User: The target is a Streptomyces protein annotated as hypervirulence associated protein TUDOR domain-containing protein, possibly just one domain of it. The binder is an antibody Fv.

Target: MPDYKVGDQIMFHDAERSELLNLTAPVTPAVGTITKVDADDHPPKYTVQREDGSTTTLGRSDFLTQE

Starting design: VH: EVQLVESGGGLVQPGGSLRLSCATSGYTSDSYTIHWVRQAPGKGLEWVASILVSLGITNYNQRFKGRFTISLDKSKRTAYLQMNSLRAEDTAVYYCASVKFSSLYYWGQGTLVTVSS VL: DIQMTQSPSSLSASVGDRVTITCRASQSLLYDGFNDLHWYQQKPGKAPKVLISYASILLSGVPSRFSGSGSGTDFTLTISSLQPEDFATYYCQHLWSRIVTFGQGTKVEIK

Co-folded model of the target and the binder:
């Protein structure tokens, strides 16, 4: 598994916004940039900035996983 | 409307340095990332580096081995690409671009850098 | 790093032809049902223009003769009936994994 770092552009599951999706448009994953890694947390936490400037705190399980 | 405008290209000798600018306008927030993408004459697109405007967070294509540095003047909403130790193979059109619709959607017109004796 | 290889590197075609361009990635671009694979068109002297995101989603304003398919490592861009404005170079690209990589390009020329 690659280690995620500040600056990585990632796709993620956005539980905070999943209920507000427009069901008439194609579903796509949320995208953003990792702006902080709290590696000392158990499990580690990641701050991610969305394209609109808002932020969210994610765990690694929120990132889309390579199949 | 979002616009990106590159400038600073020109003729430079091998081993020289050059700084490119990417001026951005039309954004409603600072949460966008500016990407530099280059294209050598007759060749394909090559990603160079990116910077997150809000926090100045950078990422680099390691092929350039630290010769290129991306930076930001947030007050001017302008990113810079400092290119050092230039080589003939760095001759290219340099574009800046940014993300919309999960893709590199907004592009500048490009600025030509020629590295020649 | 993920390497992206397009086939063919160039092709000659006539207006009305069906054109198929392939892109192969050195590792899977499939992430929880989404392919981090995007297609761009570039005409000489112009910046690239994105046509398709996530392998198959056509961006607004892109003609319906363009379509994308494939998953994992093998992807296809299809132009169902080539038009004069479609003579250009096409690139595949991944964006959301760790780094950004483009395929080497496929030039579509008039026969």
């Amino acid at each position: 598994m690659p280690d995620y770092k500040v600056g990585d552009q990632i796709m993620f599951h956005d539980a905070e916004r999943s209920e507000l999706l427009n069901l008439t448009a194609p579903v796509t994953p949320a995208v953003g940039t990792i702006t902080k890694v709290d590696a000392d947390d158990h499990p580690p936490k990641y701050t991610v900035q969305r394209e609109d400037g808002s932020t969210t705190t994610l765990g690694r399980s929120d990132f889309l996983t390579q199949e | 409307e979002v616009q990106l405008v590159e400038s600073g290209g020109g003729l430079v000798q091998p081993g020289g340095s050059l700084r490119l600018s990417c001026a951005t306008s039309g954004y409603t927030s600072d949460s966008y990332t500016i990407h530099w993408v280059r294209q050598a004459p007759g060749k394909g697109l090559e990603w160079v580096a990116s910077i997150l405007v809000s926090l100045g967070i950078t990422n680099y294509n390691q092929r350039f081995k630290g010769r290129f540095t991306i930076s930001l003047d947030k007050s001017k909403r302008t990113a810079y690409l400092q290119m050092n130790s230039l080589r003939a193979e760095d001759t290219a059109v340099y574009y800046c671009a940014s993300v919309k619709f999960s893709s590199l959607y907004y592009w500048g017109q490009g600025t030509l850098v020629t590295v020649s004796s | 790093d993920i390497q992206m290889t397009q086939s063919p590197s160039s092709l000659s075609a006539s207006v009305g032809d069906r054109v198929t361009i392939t892109c192969r990635a050195s590792q899977s671009l499939l992430y929880d049902g989404f392919n981090d694979l995007h297609w761009y068109q570039q005409k000489p002297g112009k910046a690239p223009k994105v046509l398709i995101s996530y392998a198959s989603i056509l961006l607004s304003g892109v003609p319906s003769r363009f379509s994308g398919s494939g998953s994992g490592t093998d992807f296809t861009l299809t132009i169902s009936s080539l038009q004069p404005e479609d003579f250009a170079t096409y690139y595949c690209q991944h964006l959301w994994s760790r780094i950004v990589t483009f395929g080497q390009g496929t030039k579509v020329e008039i026969k």

How does it sit?

Advisor: All structures and outcomes here are computed predictions, not assay measurements. Numbering runs sequentially along each chain, not by an antibody scheme.

Heavy-chain CDR-H1 and CDR-H2 meet the target around Val6, Thr33, Thr35 and Gln49. Light-chain CDR-L1 follows the target's tail, Leu64 to Glu67. Light-chain Tyr31, Tyr54 and Trp96 surround target Met11, while light-chain Arg98 reaches target Asp8.

User: Heavy-chain Leu55 packs against target Thr35, and Asn59 grazes target Gly7. Light-chain Ser28 bonds through its backbone to target Gln66, and Arg98 bonds to target Asp3 and Asp8. Are heavy-chain L55M and N59G with light-chain S28Y and R98M likely to hurt?

Advisor: Yes, predicted binding is far worse, with no reliable pose. Methionine cannot keep the salt bridge to Asp8, a plausible cause, though any of the swaps could contribute.

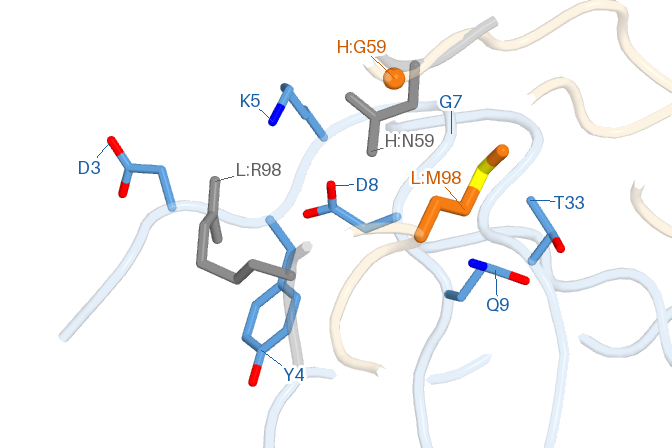
Light-chain R98M and heavy-chain N59G laid onto the earlier pose near target Asp3, Gly7 and Asp8, with old side chains gray, new ones orange and target residues blue. Throughout, dashed lines are the polar contacts of just the one model drawn; the text goes by what most predictions agree on, which may be fewer bonds.

User: Light-chain Tyr31 lies against target Met11, Leu64, Thr65 and Gln66. What's the verdict on Y31H?

Advisor: Unfavorable: weaker predicted binding, and an uncertain pose. The smaller, more polar ring probably covers Met11 and Leu64 less well.

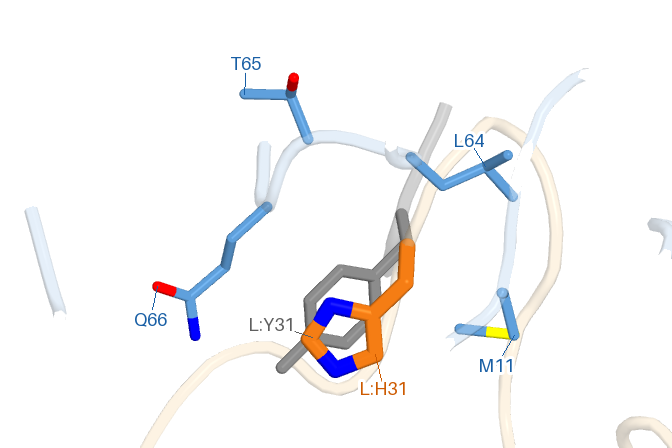
Light-chain Y31H laid onto the earlier pose beside target Met11 and Leu64 to Gln66.

User: Heavy-chain Thr33 skims target Gln9 and Thr33. Light-chain Leu30 packs against target Glu67, with a hydrogen bond between their backbones. Do heavy-chain T33I and light-chain L30K strengthen or weaken the complex?

Advisor: They strengthen it in the prediction, and this variant becomes the running best. Ile33 packs against Gln9, while Lys30 keeps leucine's contacts and adds a salt bridge to Glu67. A positive charge suits that acidic end, but either swap could supply the gain.

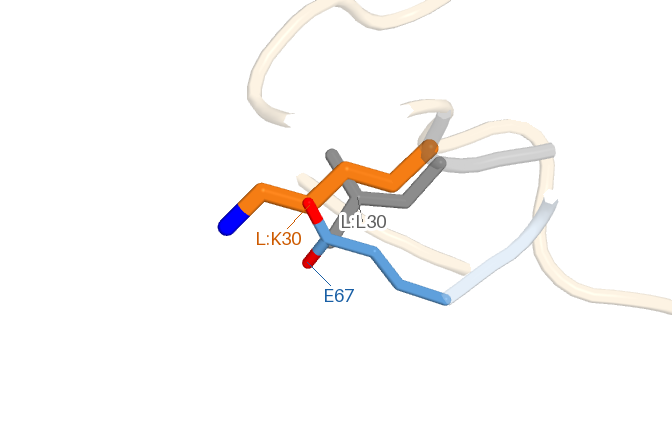
Light-chain L30K beside target Glu67.

User: Light-chain Tyr54 rests on target Thr28 and Pro29. Would Y54F make the binder better?

Advisor: Probably, yes: predicted binding improves, and the swap is kept. Phenylalanine holds the same contacts, and heavy-chain Ser102 gains hydrogen bonds to target Glu51 as heavy-chain Ser31 loses one. The hydroxyl may have been a poor fit for this largely nonpolar patch.

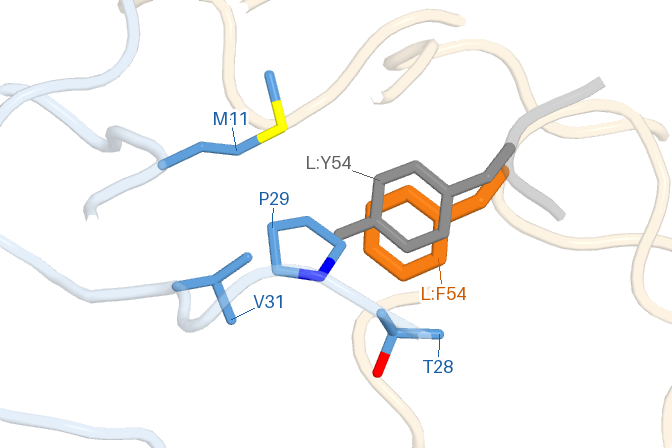
Light-chain Y54F among target Met11, Thr28, Pro29 and Val31.

User: Light-chain Tyr31 and Phe54 sit as before, and Arg98 meets target Pro2 to Tyr4, Asp8 and Gln9. Should I expect light-chain Y31H, F54Y and R98N to leave binding intact, or change it?

Advisor: Change it, much for the worse, with no dependable pose predicted. Histidine at 31 and tyrosine at 54 are each already disfavored, so the cost of losing arginine's charge is unclear.

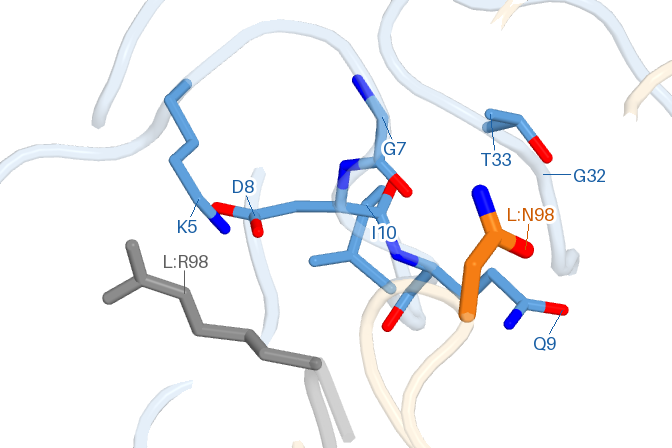
Light-chain R98N laid onto the earlier pose near target Lys5, Asp8 and Gln9.

User: Heavy-chain Ile57 touches target Val6 and Thr35, and Ser102 bonds to target Glu51. Light-chain Trp96 covers target Gln9, Met11, Val31 and Gly32. Are heavy-chain I57N and S102G with light-chain W96Y likely to hurt?

Advisor: No, they are predicted to help, and all three join the running best. Asn57 hydrogen-bonds to the Val6 backbone. Gly102 keeps the backbone bond to Glu51, and heavy-chain Phe101 adds another. Tyr96 trades Gly32 for Ile10, so a smaller aromatic seems sufficient there. No swap can be credited individually.

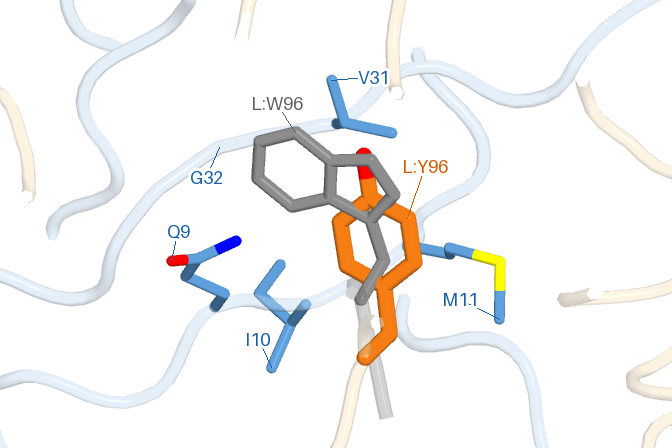
Light-chain W96Y against target Gln9, Ile10, Met11 and Val31.

User: Light-chain Phe54 now touches target Met11, Thr28, Pro29 and Val31. What's the verdict on F54I?

Advisor: Unfavorable: much weaker predicted binding, without a settled pose. Being hydrophobic is apparently not enough; the patch seems to need a broad, flat ring.

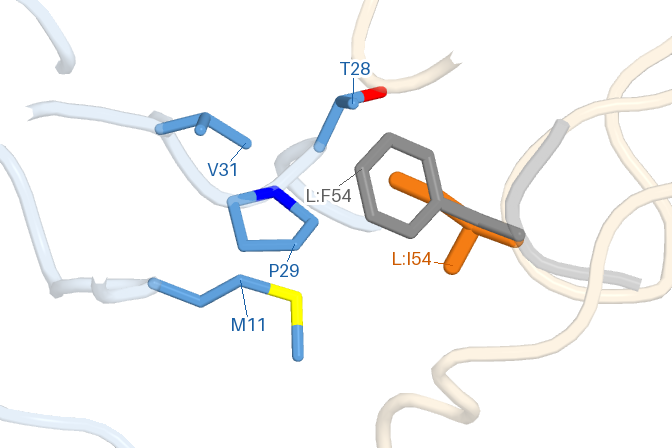
Light-chain F54I near target Met11, Thr28, Pro29 and Val31.

User: Heavy-chain Asn57 touches target Val6 and bonds to its backbone. Does N57Y strengthen or weaken the complex?

Advisor: Neither, by the prediction, so Asn57 stays. Tyrosine still packs against Val6 but loses the hydrogen bond, which suggests that bond is replaceable.

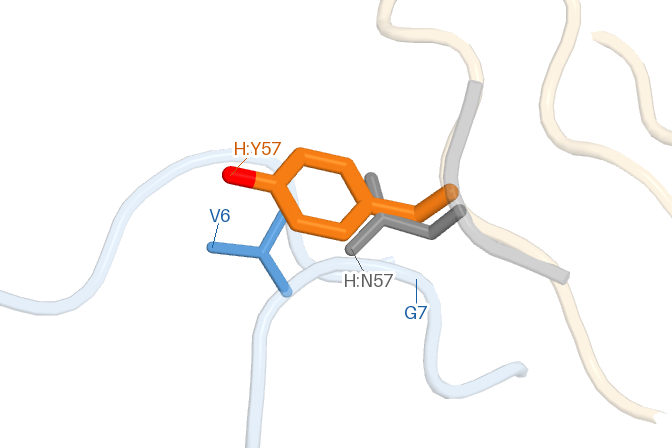
Heavy-chain N57Y beside target Val6 and Gly7.

User: Heavy-chain Ser29 brushes target Gly53. Light-chain Tyr31 spans target Met11 and the tail, and Tyr96 covers target Gln9 to Met11 and Val31. Would heavy-chain S29L with light-chain Y31N and Y96W be better?

Advisor: Probably not; the prediction looks far worse and gives no trustworthy pose. Tryptophan at 96 is compatible with earlier designs, so losing the ring at 31 is my main suspect, though untested alone.

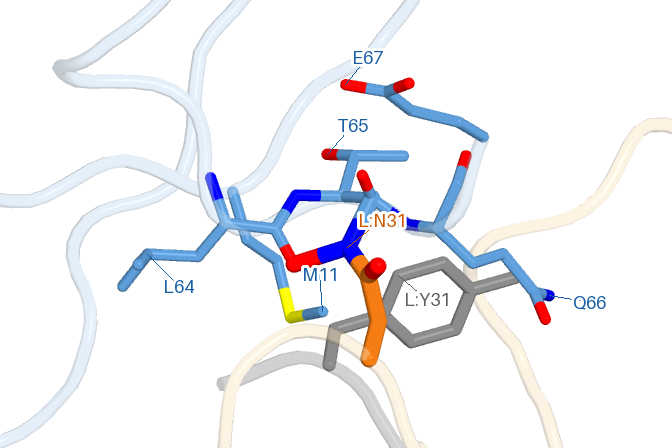
Light-chain Y31N near target Met11 and Leu64 to Glu67.

User: Light-chain Leu95 grazes target Gln9. Light-chain Arg98 bonds to target Asp3's backbone, touches Lys5 and pairs with Asp8. Should I expect L95I and R98G to leave binding intact?

Advisor: No, predicted binding falls sharply and the pose becomes uncertain. Glycine removes the whole side chain reaching Asp8, which likely matters more than reshaping the marginal Leu95.

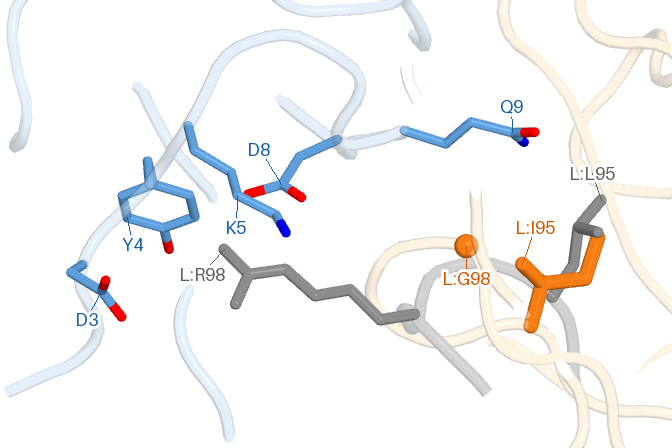
Light-chain R98G and L95I laid onto the earlier pose near target Asp3, Lys5, Asp8 and Gln9.

User: Heavy-chain Val99 skims target Gln9 and Glu51. Light-chain Lys30 pairs with target Glu67, while Tyr31 and Phe54 flank target Met11. Are heavy-chain V99T with light-chain K30Y, Y31H and F54Y likely to hurt?

Advisor: Yes, badly in the prediction, and no convincing pose emerges. The variant combines two disfavored ring swaps with the loss of a salt bridge, so it says little about V99T.

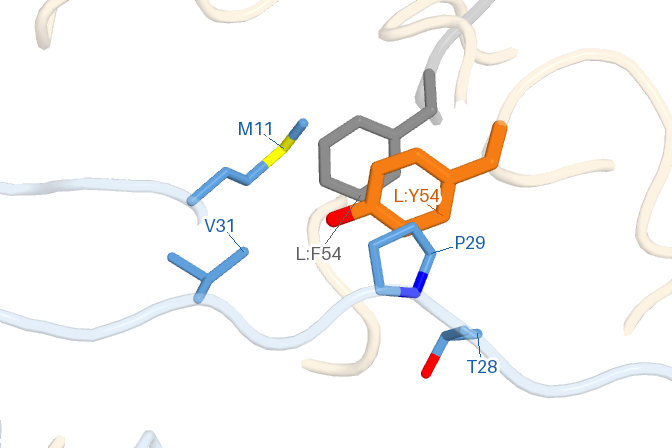
Light-chain F54Y near target Met11, Thr28, Pro29 and Val31.

User: Heavy-chain Leu52 touches target Thr33. Light-chain Tyr31 covers target Met11 and the tail, Asp32 bonds to target Thr65 and Glu67, and Ile57 touches target Val27 and Thr28. What's the verdict on heavy-chain L52V with light-chain Y31F, D32M and I57S?

Advisor: Indifferent: no real predicted change, so the running best stands. Val52 and Phe31 keep their predecessors' contacts, suggesting that position 31 needs the ring more than the hydroxyl. Met32 removes a negative charge near Glu67 but loses the Thr65 bonds, and Ser57 hardly reaches the target. Gains and losses may cancel.

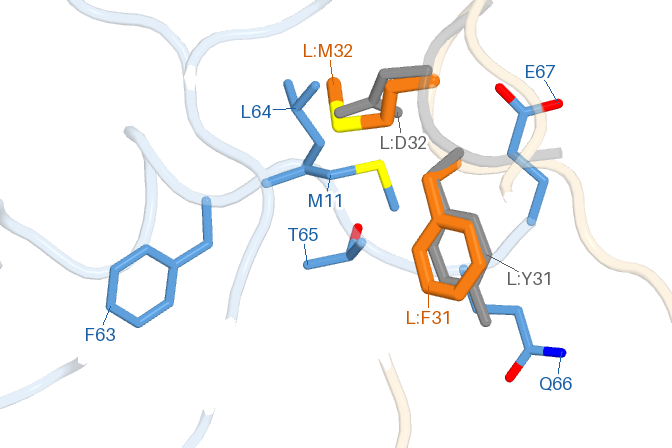
Light-chain D32M and Y31F beside target Met11 and Leu64 to Glu67.

User: Heavy-chain Asn57 bonds to target Val6, and Gly102's backbone to target Glu51. Do heavy-chain N57K and G102D strengthen or weaken the complex?

Advisor: They weaken it greatly in the prediction, leaving no reliable pose. Aspartate may repel Glu51, although the lysine could also be responsible.

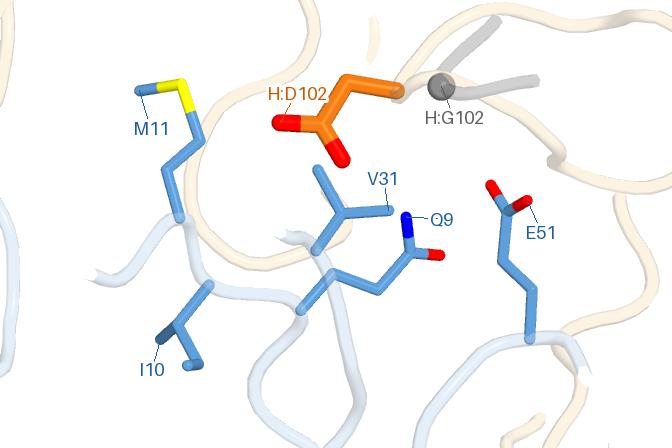
Heavy-chain G102D laid onto the earlier pose near target Gln9, Val31 and Glu51.

User: Light-chain Phe54 still covers target Met11, Thr28, Pro29 and Val31. Would F54T make the binder better?

Advisor: Probably not; predicted binding is far worse and the pose unresolved. Small, branched threonine presumably leaves the patch uncovered, much as isoleucine seems to.

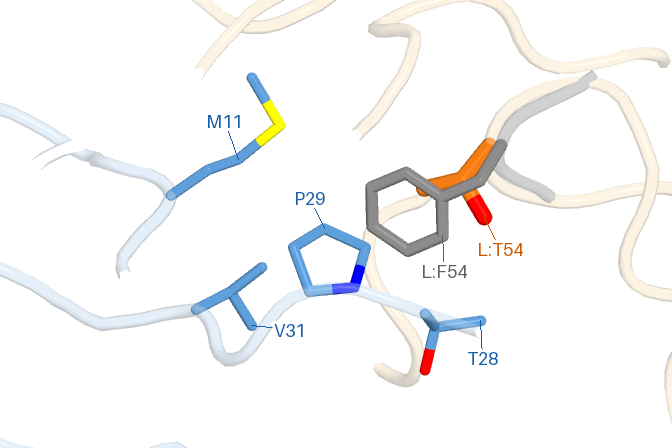
Light-chain F54T laid onto the earlier pose near target Met11, Thr28, Pro29 and Val31.

User: Heavy-chain Ser31 touches target Gln49, and Gly102 bonds to target Glu51. Light-chain Tyr31 and Phe54 share target Met11. Should I expect heavy-chain S31L and G102R with light-chain Y31L and F54E to leave binding intact, or change it?

Advisor: Change it, with a large predicted loss and no credible pose. Both rings disappear and a charge faces a nonpolar patch, which could mask whatever the heavy-chain swaps do.

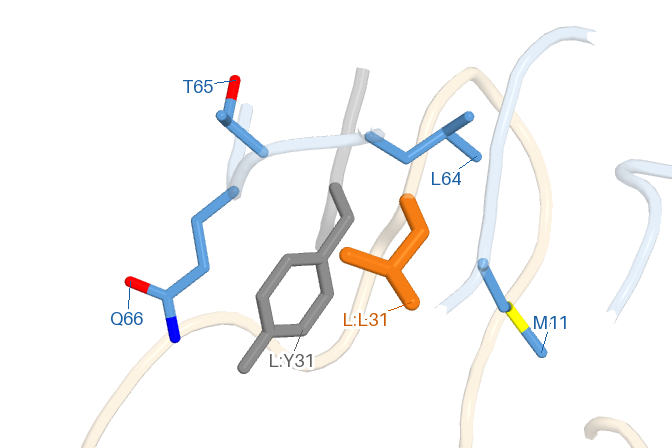
Light-chain Y31L near target Met11 and Leu64 to Gln66.

User: Heavy-chain Ile33 packs against target Gln9, and Asn57 bonds to target Val6. Light-chain Lys30 pairs with target Glu67, and Phe54 covers the target's Pro29 patch. Are heavy-chain I33P and N57I with light-chain K30N and F54Y likely to hurt?

Advisor: Yes, the predicted loss is large. Pro33 scarcely reaches Gln9, Ile57 loses the Val6 hydrogen bond, Asn30 loses the salt bridge, and Tyr54 misses Val31. The CDR-H3 backbone bonds to target Glu51 also vanish. These losses probably add up.

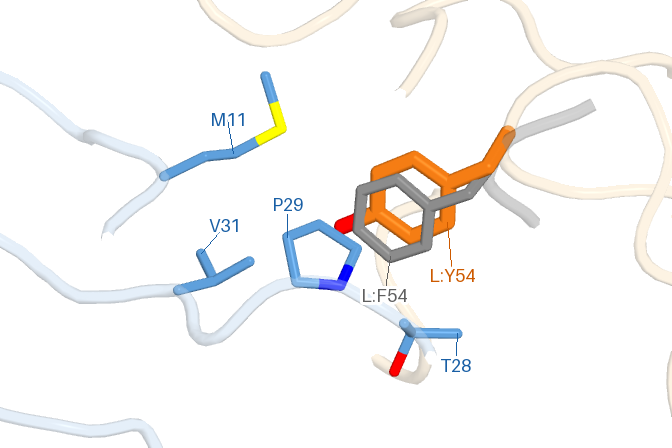
Light-chain F54Y among target Met11, Thr28, Pro29 and Val31.

User: Heavy-chain Leu52 touches target Thr33, Val99 skims target Gln9 and Glu51, and Phe101's backbone bonds to that glutamate. Light-chain Asp32 touches target Leu64 and bonds to Thr65 and Glu67. What's the verdict on heavy-chain L52V, V99T and F101H with light-chain D32T?

Advisor: Favorable: stronger predicted binding, and all four enter the running best. Val52, Thr99 and His101 largely retain the old contacts, while heavy-chain Asp30 and Ser54 gain hydrogen bonds to target Gln49. Thr32 gives up the Glu67 bond but still holds Thr65's backbone. Unlike aspartate or methionine, it does so without a negative charge, which may help, though it is not tested alone.

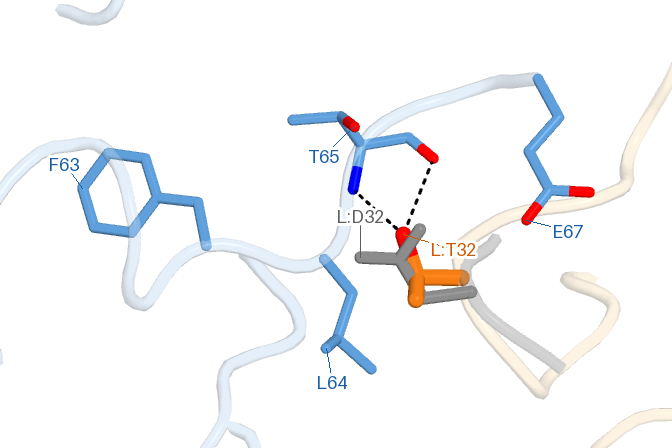
Light-chain D32T beside target Leu64, Thr65 and Glu67.

User: Heavy-chain Asn57 bonds to target Val6 and touches Gly7. Light-chain Thr32 holds target Leu64 and Thr65, and Ile57 touches target Val27 and Thr28. Do heavy-chain N57H with light-chain T32N and I57W strengthen or weaken the complex?

Advisor: They weaken it greatly in the prediction, so none is kept. His57 retains the Val6 bond, and Asn32 even adds hydrogen bonds. Trp57 loses Val27, and light-chain Tyr96 loses target Val31. Tryptophan's bulk may disturb the packing, but the contacts do not clearly explain so large a drop.

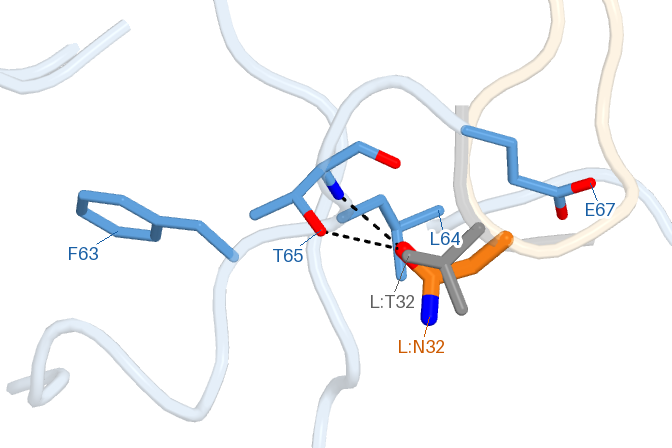
Light-chain T32N beside target Leu64, Thr65 and Glu67.

User: Which design comes out best?

Advisor: The one carrying heavy-chain T33I, L52V, I57N, V99T, F101H and S102G, with light-chain L30K, D32T, Y54F and W96Y. It is predicted to bind far better than the start, with a confidently modelled interface.

Final design: VH: EVQLVESGGGLVQPGGSLRLSCATSGYTSDSYIIHWVRQAPGKGLEWVASIVVSLGNTNYNQRFKGRFTISLDKSKRTAYLQMNSLRAEDTAVYYCASTKHGSLYYWGQGTLVTVSS VL: DIQMTQSPSSLSASVGDRVTITCRASQSLKYTGFNDLHWYQQKPGKAPKVLISFASILLSGVPSRFSGSGSGTDFTLTISSLQPEDFATYYCQHLYSRIVTFGQGTKVEIK

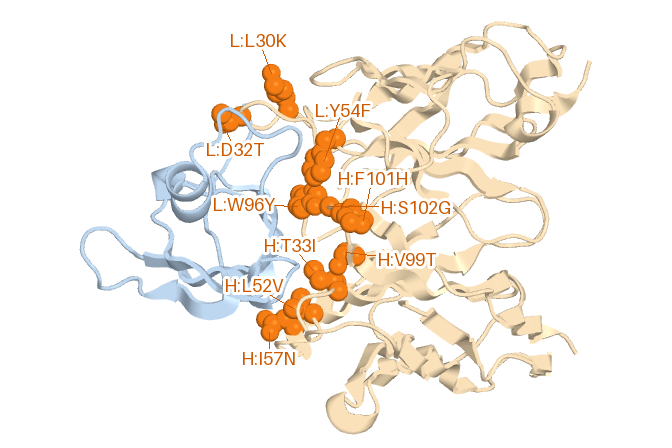
The whole final complex, target pale blue and binder pale orange, with side chains that differ from the start as orange spheres.

User: What does this target want from a binder?

Advisor: The predictions favor light-chain aromatic rings around target Met11: tyrosine or probably phenylalanine at 31, phenylalanine at 54, and tyrosine at 96, where tryptophan also fits. Single swaps make the case clearest at 31 and 54.

With evidence only from combined swaps, they favor light-chain Arg98 facing target Asp8, Lys30 facing target Glu67, and a neutral Thr32 against target Thr65's backbone. On the heavy chain, they favor Ile33 against target Gln9, polar side chains at 30 and 54 bonding to target Gln49, and backbone bonds from 101 and 102 to target Glu51. Heavy-chain 57 accepts asparagine or tyrosine.

They argue against histidine or nonaromatic residues at light-chain 31, losing the ring at light-chain 54 and, less certainly, removing Arg98 or placing a charge at heavy-chain 102. Extra hydrogen bonds alone do not ensure better predicted binding.